The target is a bacterial glucose-6-phosphate isomerase family protein.

Target sequence: MSTLYPGKVGDEFIFTRGHIHAVSDRPEIYVRQSGRGVMLMELEDGTVRAEPMTPNSVVYVAPHWIHRSVNVGAEPLITLFCYPADAGQDYAIIERAGGIRDLIVDDGTGGWKQVPNPRYRFRSTATGATE

Starting minibinder: GRVIRYKGAGPDLDESDFSEDEIELIVPAEAFNLEAFDDLARREGEDIYRRKAKITIVGSKGNAFVADVDVEYDLKKKELILKMKKRN

Folding the sequences together gives this model.
Amino acid sequence: MSTLYPGKVGDEFIFTRGHIHAVSDRPEIYVRQSGRGVMLMELEDGTVRAEPMTPNSVVYVAPHWIHRSVNVGAEPLITLFCYPADAGQDYAIIERAGGIRDLIVDDGTGGWKQVPNPRYRFRSTATGATE
Amino acid sequence: GRVIRYKGAGPDLDESDFSEDEIELIVPAEAFNLEAFDDLARREGEDIYRRKAKITIVGSKGNAFVADVDVEYDLKKKELILKMKKRN
């Protein structure tokens, strides 16, 4: 079970560190228990999804997704999650690119919006690799 | 309906897989950490914990779709069961 307390740094809502599974074909299942959240997800090719976690919602995170939870509400975001015991976690993939590709920010109306991360370096350039 | 028993690698589902009426995903404790669901079922005092929800399925190609789901945790079998139905 995960508990993520509400808050912001600047306009950006508080988020978990995020990761990809070290064993890349391992999925994850999130069951929202309370609070309002967003599952922010990125493929290594730069594809991004921001999936709301609202009352009575479940998110199936297919293999290969970088993922992080974001609290967009005023109450703690509480989720139940399960993943294969051998999945592992790779947090460094996010750091290497300067963060996840998009940010979830306060839209000034009590809602949230998805904006580009200005520090993001596309993953093919973030490592200095030529291949 | 189609029944998938998860054994390690996760399924990559998309909307075309729901051409049938129902997909059932069985998530066994021998392959998954289900401690949080086990704790919840014991707290509720139920042999089978159940709730209805909506599931967002995010595929490995970046597509996503929403289905109805009956979420069940069987305390005796130590299995999480997702009974997913195509939305009409």
């Amino acid at each position: 079970m995960s508990t993520l307390y509400p808050g912001k740094v600047g306009d950006e809502f508080i988020f978990t560190r995020g990761h990809i599974h070290a064993v890349s074909d391992r999925p994850e299942i999130y069951v929202r228990q309370s609070g309002r959240g967003v599952m922010l997800m990125e493929l290594e090719d730069g594809t991004v999804r921001a999936e709301p976690m609202t009352p009575n919602s479940v998110v199936y995170v297919a293999p290969h997704w970088i993922h992080r939870s974001v609290n967009v509400g005023a109450e703690p975001l509480i989720t139940l999650f399960c993943y294969p015991a051998d999945a592992g976690q790779d947090y460094a993939i996010i750091e290497r690119a300067g963060g996840i590709r998009d940010l979830i920010v306060d839209d000034g109306t009590g809602g949230w919006k998805q904006v580009p991360n200005p520090r993001y370096r596309f993953r093919s350039t973030a490592t200095g690799a030529t291949e | 309906g189609r029944v998938i028993r998860y054994k390690g690698a996760g399924p990559d589902l998309d909307e075309s897989d729901f051409s049938e009426d129902e997909i059932e995903l069985i998530v066994p404790a021998e392959a998954f950490n289900l401690e949080a669901f086990d704790d919840l079922a014991r707290r509720e005092g139920e042999d089978i914990y159940r709730r209805k929800a909506k599931i967002t399925i995010v595929g490995s190609k970046g597509n996503a779709f929403v289905a109805d789901v009956d979420v069940e945790y069987d305390l005796k079998k130590k299995e999480l069961i997702l009974k997913m139905k195509k939305r009409n």

All structures and binding changes described here are computed predictions, not laboratory observations.

The first step swaps Ala53Thr in the binder's fourth strand, where alanine rests against target Asn56. The mutant should bind about as well as the starting design, which remains the baseline. Threonine hydrogen-bonds to the backbone of Asn56, but neighboring binder Lys54 loses its backbone bond to that residue, so gain and loss may cancel.

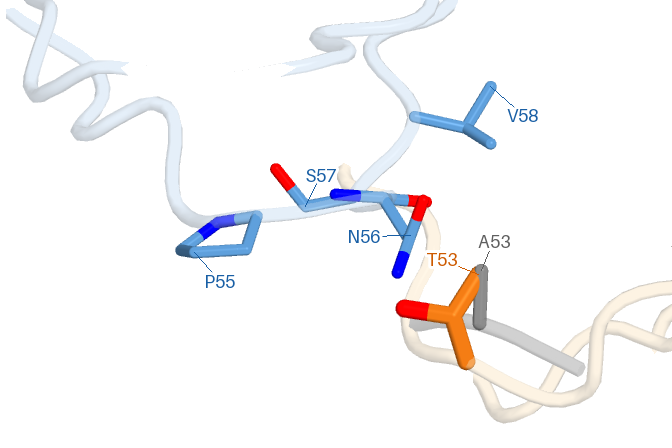
Ala53Thr beside target Asn56 and Val58, with the old side chain in gray, the new one in orange and target residues in blue. Dashes in these pictures mark polar contacts in a single prediction; a bond that most other predictions lack is treated as absent in the text.

The next step combines Gly10Ala, Arg51His and Leu80Ala. The binder's loop residue Gly10 shares a backbone hydrogen bond with target Asp25, its Arg51 bonds to target Arg32 and Gln33, and its Leu80 grazes target Cys82. The probable effect is severe impairment, so the baseline stays. No reliable binding arrangement emerges. Shortening the arginine or leucine could remove support, but no single swap can be blamed.

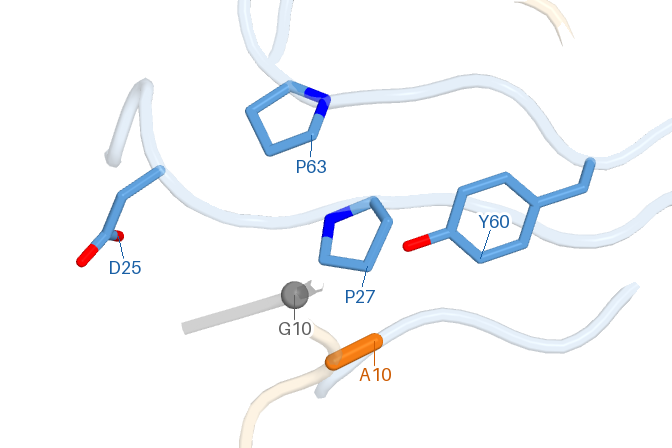
Gly10Ala near target Asp25, Pro27, Tyr60 and Pro63.

Leu80Asp changes only that sixth-strand leucine at the fringe of target Cys82. It likely makes a looser binder than the baseline and is dropped. The complex cannot be placed with confidence. Since the leucine has so little target contact, it may mainly support the binder's fold, a job poorly suited to a charged residue.

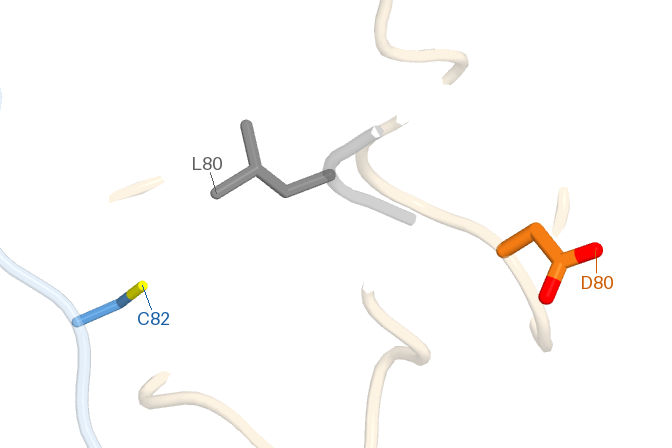
Leu80Asp, laid onto the earlier design's pose, near target Cys82.

Ala36Gly removes a methyl group from a binder loop that leans on target Leu80. Judged against the baseline, it confers improved predicted binding and is carried forward. Glycine only brushes Leu80, so the contacts do not explain the gain. Its extra backbone freedom might help the loop settle.

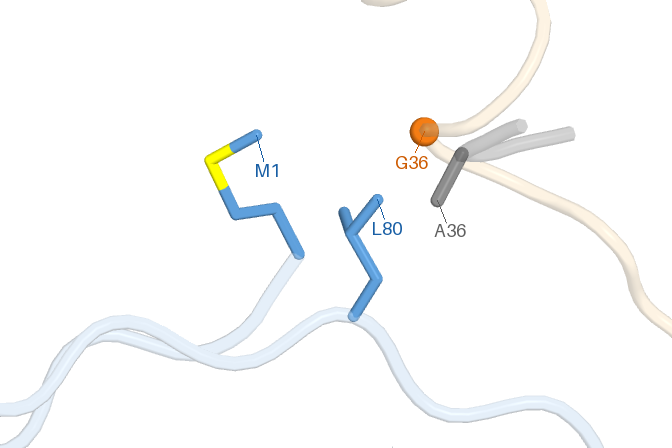
Ala36Gly near target Met1 and Leu80.

Phe32Ile, Ile55Trp and Gly59Ala come together. The binder's Phe32, in its third strand, covers target Cys82, Tyr83 and Pro84. In its fourth strand, Ile55 meets target Val58 and Tyr60, and the Gly59 backbone bonds to target Trp65. Once these swaps are introduced, the modelled interaction weakens sharply, and they are discarded. No dependable complex forms. Losing a flat ring or crowding the strand could each be responsible.

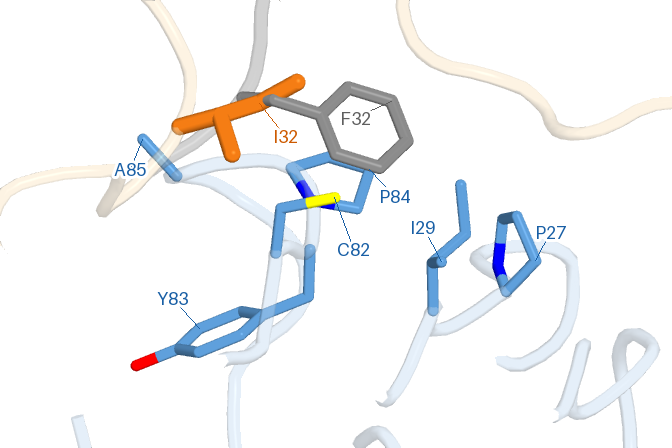
Phe32Ile among target Pro27, Ile29, Cys82, Tyr83, Pro84 and Ala85.

The following step makes Ala9Leu, Ala53Ile and Ile57Thr. Binder Ala9 skims target Asp25 and Arg26 from a loop, while binder Ala53 and Ile57 lie against target Asn56 and Tyr60, respectively. The set is predicted to be highly detrimental to binding, and the baseline stands. The binder's placement becomes uncertain. Added bulk or a more polar neighbor for Tyr60 may hurt, though these effects cannot be separated.

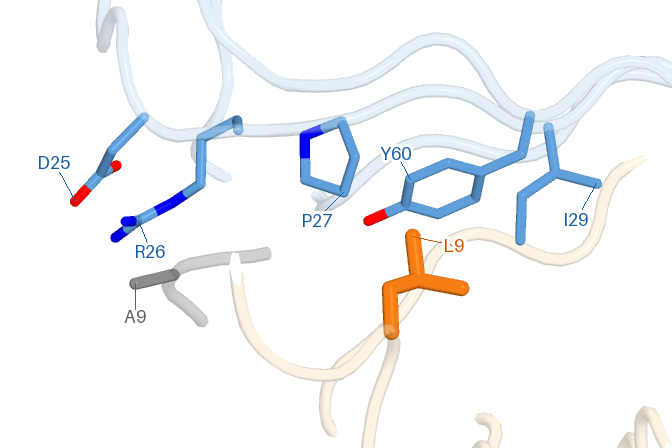
Ala9Leu, laid onto the earlier design's pose, near target Asp25, Arg26, Pro27, Ile29 and Tyr60.

Asn33Lys alters a third-strand binder residue that lies against target Tyr83, bonding to it through both backbone and side chain. The mutant should bind more avidly and becomes the baseline. Lysine gives up the side-chain bond but keeps the backbone one, and its long chain touches both Tyr83 and target Ala85. Binder Glu35 also gains backbone bonds to target Met1 and Phe81. This extended strand pairing plausibly outweighs the losses, which include binder Pro11's packing against target Tyr60.

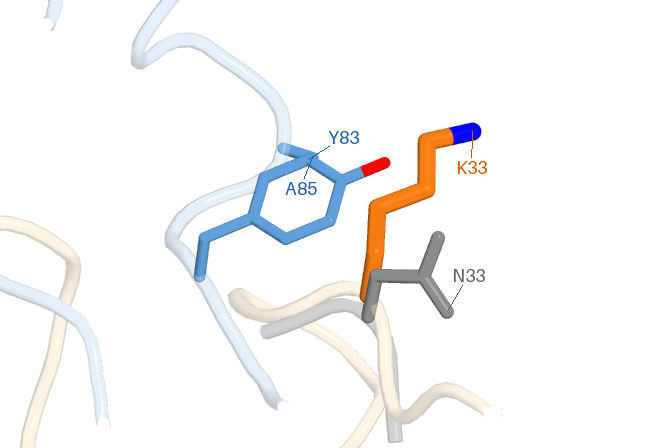
Asn33Lys beside target Tyr83 and Ala85.

Next come Phe32Leu, Glu35Asn and Lys54Pro. Binder Phe32 still covers target Cys82, Tyr83 and Pro84, binder Glu35 pairs with target Met1 and Phe81, and binder Lys54 pairs with target Asn56 and Val58. The probable result is impairment, so none is kept. Leucine and asparagine retain their predecessors' contacts, whereas proline touches target Ser57 and loses the Asn56 bond. Having no backbone NH to donate, proline is a natural suspect, although contacts also shift elsewhere and it is not tested alone.

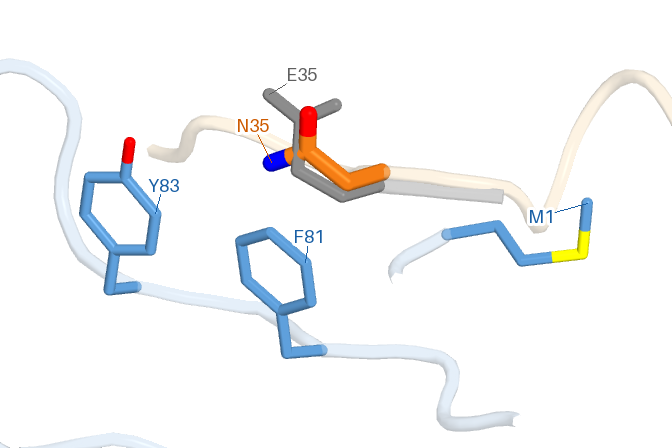
Glu35Asn near target Met1, Phe81 and Tyr83.

Ala31Asn changes a binder loop residue whose backbone bonds to target Ala85. It likely makes the binder neither tighter nor looser, leaving the baseline in place. The bond survives and asparagine adds no contact of its own, suggesting that the backbone does the work here.

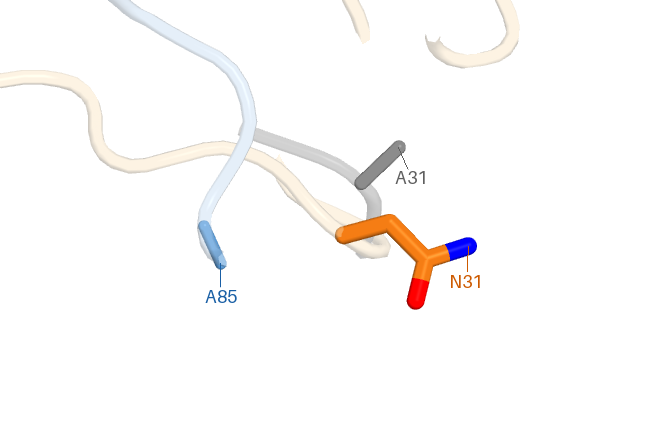
Ala31Asn beside target Ala85.

Ile23Val trims a second-strand binder residue with no lasting target contact. Judged against the baseline, it confers essentially no change in predicted binding and is not adopted. Valine also stays clear of the target, and so conservative a swap probably leaves the fold undisturbed.

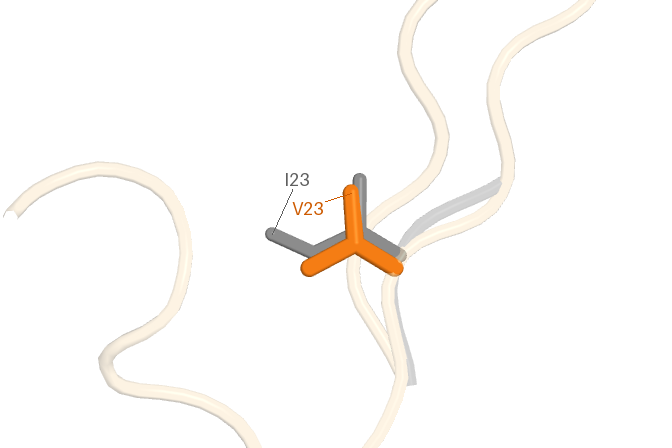
Ile23Val, with no target residue close enough to be drawn.

Another step joins Ala9Arg, Phe37His and Leu80Trp. Binder Ala9 lightly touches target Asp25, Arg26 and Pro27, and binder Leu80 grazes target Cys82. Phe37, on the binder's second helix, nestles against target Val31, Leu80 and Phe81. With these swaps, the computed interaction weakens greatly, and the baseline is retained. No credible docking results. A polar ring on a greasy patch is one possible cause, and crowding by arginine or tryptophan is another.

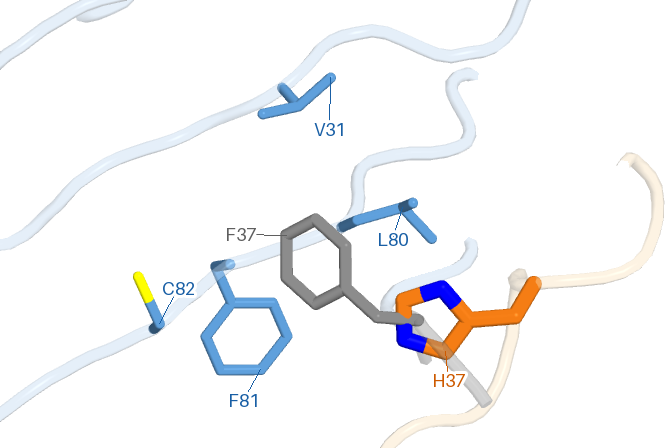
Phe37His, laid onto the earlier design's pose, among target Val31, Leu80, Phe81 and Cys82.

Leu40Ala, Tyr49His and Lys54Ile follow. The binder's helical Leu40 contacts target Gln33 and Leu80, its fourth-strand Tyr49 just reaches Gln33, and its Lys54 pairs with target Asn56 and Val58. Together the swaps are predicted to be beneficial, and all three enter the baseline. Ala40 touches only Leu80, His49 makes no persistent contact, and Ile54 keeps the same backbone bonds, so the contacts offer no explanation. Isoleucine's preference for strands or reduced crowding near Gln33 might help, but the credit belongs to the group.

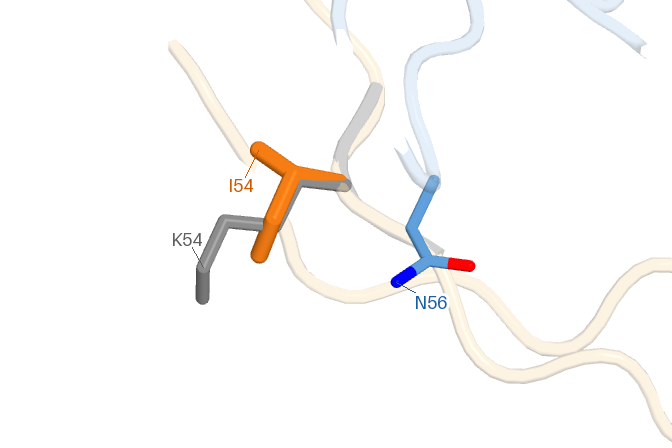
Lys54Ile beside target Asn56.

Phe37Tyr adds a hydroxyl to the binder ring lying against target Val31, Leu80 and Phe81. The mutant should bind less avidly than the baseline and is set aside. Tyrosine touches the same residues, but its hydroxyl finds no hydrogen-bond partner on the target. Burying an unsatisfied polar group is a likely cost, which would also fit the earlier set containing histidine here.

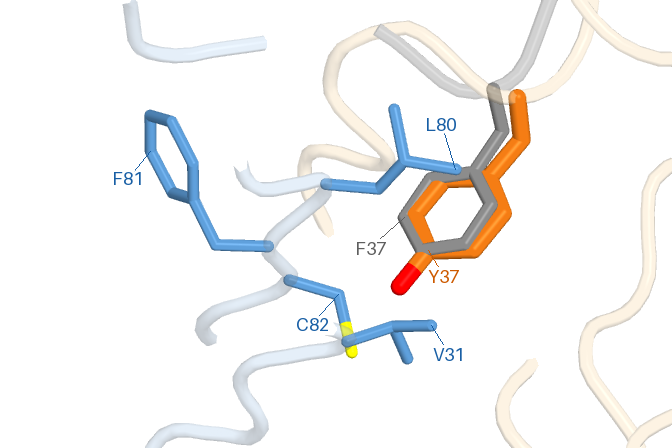
Phe37Tyr among target Val31, Leu80, Phe81 and Cys82.

Gly10Asn gives a side chain to the binder loop position whose backbone bonds to target Asp25. This is a probable improvement and joins the baseline. Asparagine keeps that bond, adds another from its backbone to Asp25, hydrogen-bonds to target Tyr60 and touches target Pro63. Binder Pro11 loses its bond to Tyr60, but binder Ile55 regains contact with that ring and binder Ser60 bonds to the Pro63 backbone. The amide seems to tie the loop to the target in a way the alanine tried earlier could not.

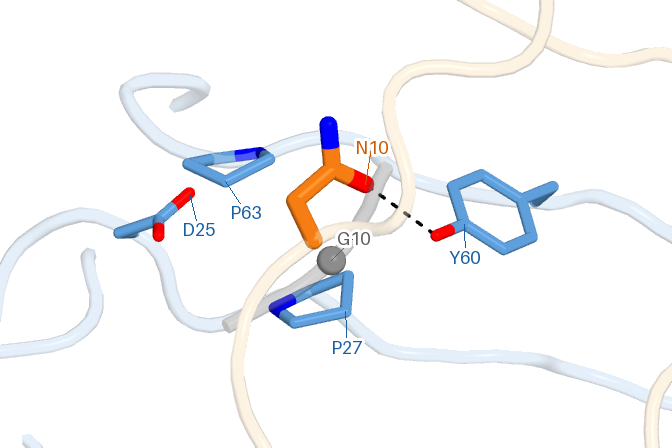
Gly10Asn among target Asp25, Pro27, Tyr60 and Pro63.

Leu82Lys replaces a sixth-strand binder residue that sits against target Ile29. It likely makes a far looser binder, so leucine stays. The complex has no trustworthy arrangement, presumably because a charged group is costly to bury where hydrophobic side chains meet.

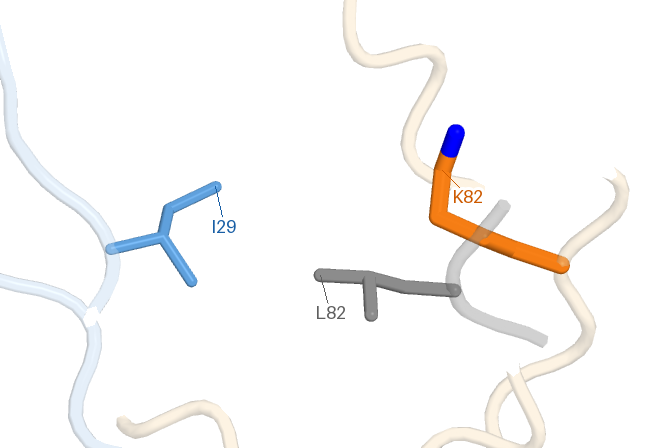
Leu82Lys, laid onto the earlier design's pose, near target Ile29.

Lys33Asn restores the binder's original residue where lysine pairs with target Tyr83 and lies along Tyr83 and Ala85. Judged against the baseline, it confers diminished predicted binding, and lysine is retained. The side-chain bond to Tyr83 returns, but the Ala85 contact disappears, as do binder Glu35's backbone bonds to target Met1 and Phe81 and binder Asn10's added bond to target Asp25. This mirrors the forward swap and supports the idea that lysine favors longer strand pairing.

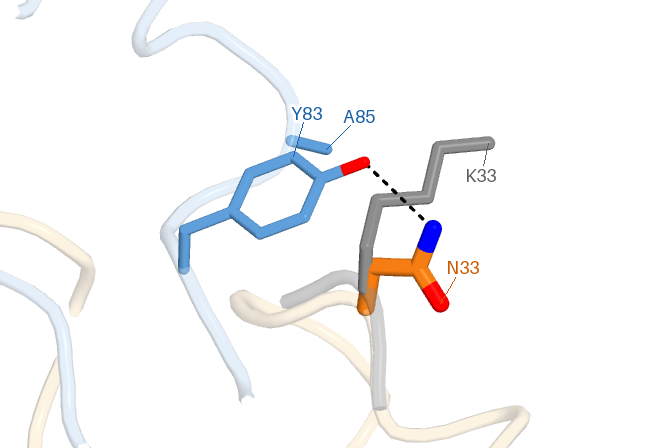
Lys33Asn beside target Tyr83 and Ala85.

The best design carries Gly10Asn, Asn33Lys, Ala36Gly, Leu40Ala, Tyr49His and Lys54Ile. It is predicted to bind far better than the starting design, with a confidently modelled interface.

Final sequence: GRVIRYKGANPDLDESDFSEDEIELIVPAEAFKLEGFDDAARREGEDIHRRKAIITIVGSKGNAFVADVDVEYDLKKKELILKMKKRN

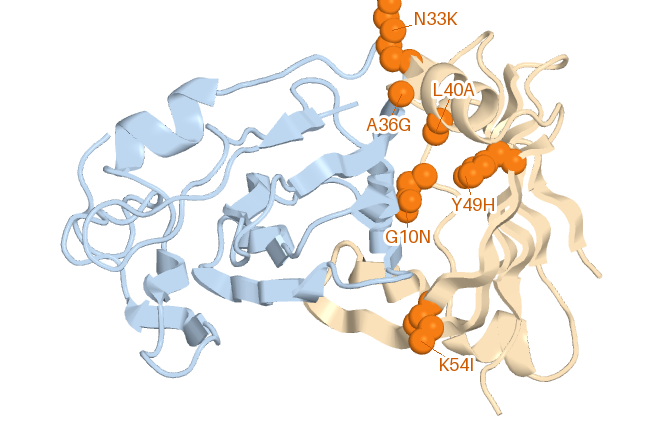
The final complex, with the target in pale blue, the binder in pale orange and side chains that differ from the start as orange spheres.

For this target, the predictions favor a binder that pairs its backbone along two stretches. Binder residues 54 to 58 run beside target Asn56 to Ala62, and binder residues 31 to 35 run beside target Phe81 to Ala85, also reaching Met1. Strand-friendly residues appear to suit the first stretch, with isoleucine at 54 and 55 and 57 and valine at 58. In the second, lysine is preferred to asparagine at 33.

Nonpolar side chains cover the neighboring hydrophobic surface: binder Phe37 on target Val31, Leu80 and Phe81, binder Leu82 on target Ile29, and binder Phe32 on target Tyr83 and Pro84. In the binder's loops, the predictions favor glycine at 36 and asparagine at 10, within hydrogen-bonding reach of target Asp25 and Tyr60. They argue against charge at binder positions 80 and 82, a polar ring at 37 and, less certainly, proline in a pairing strand.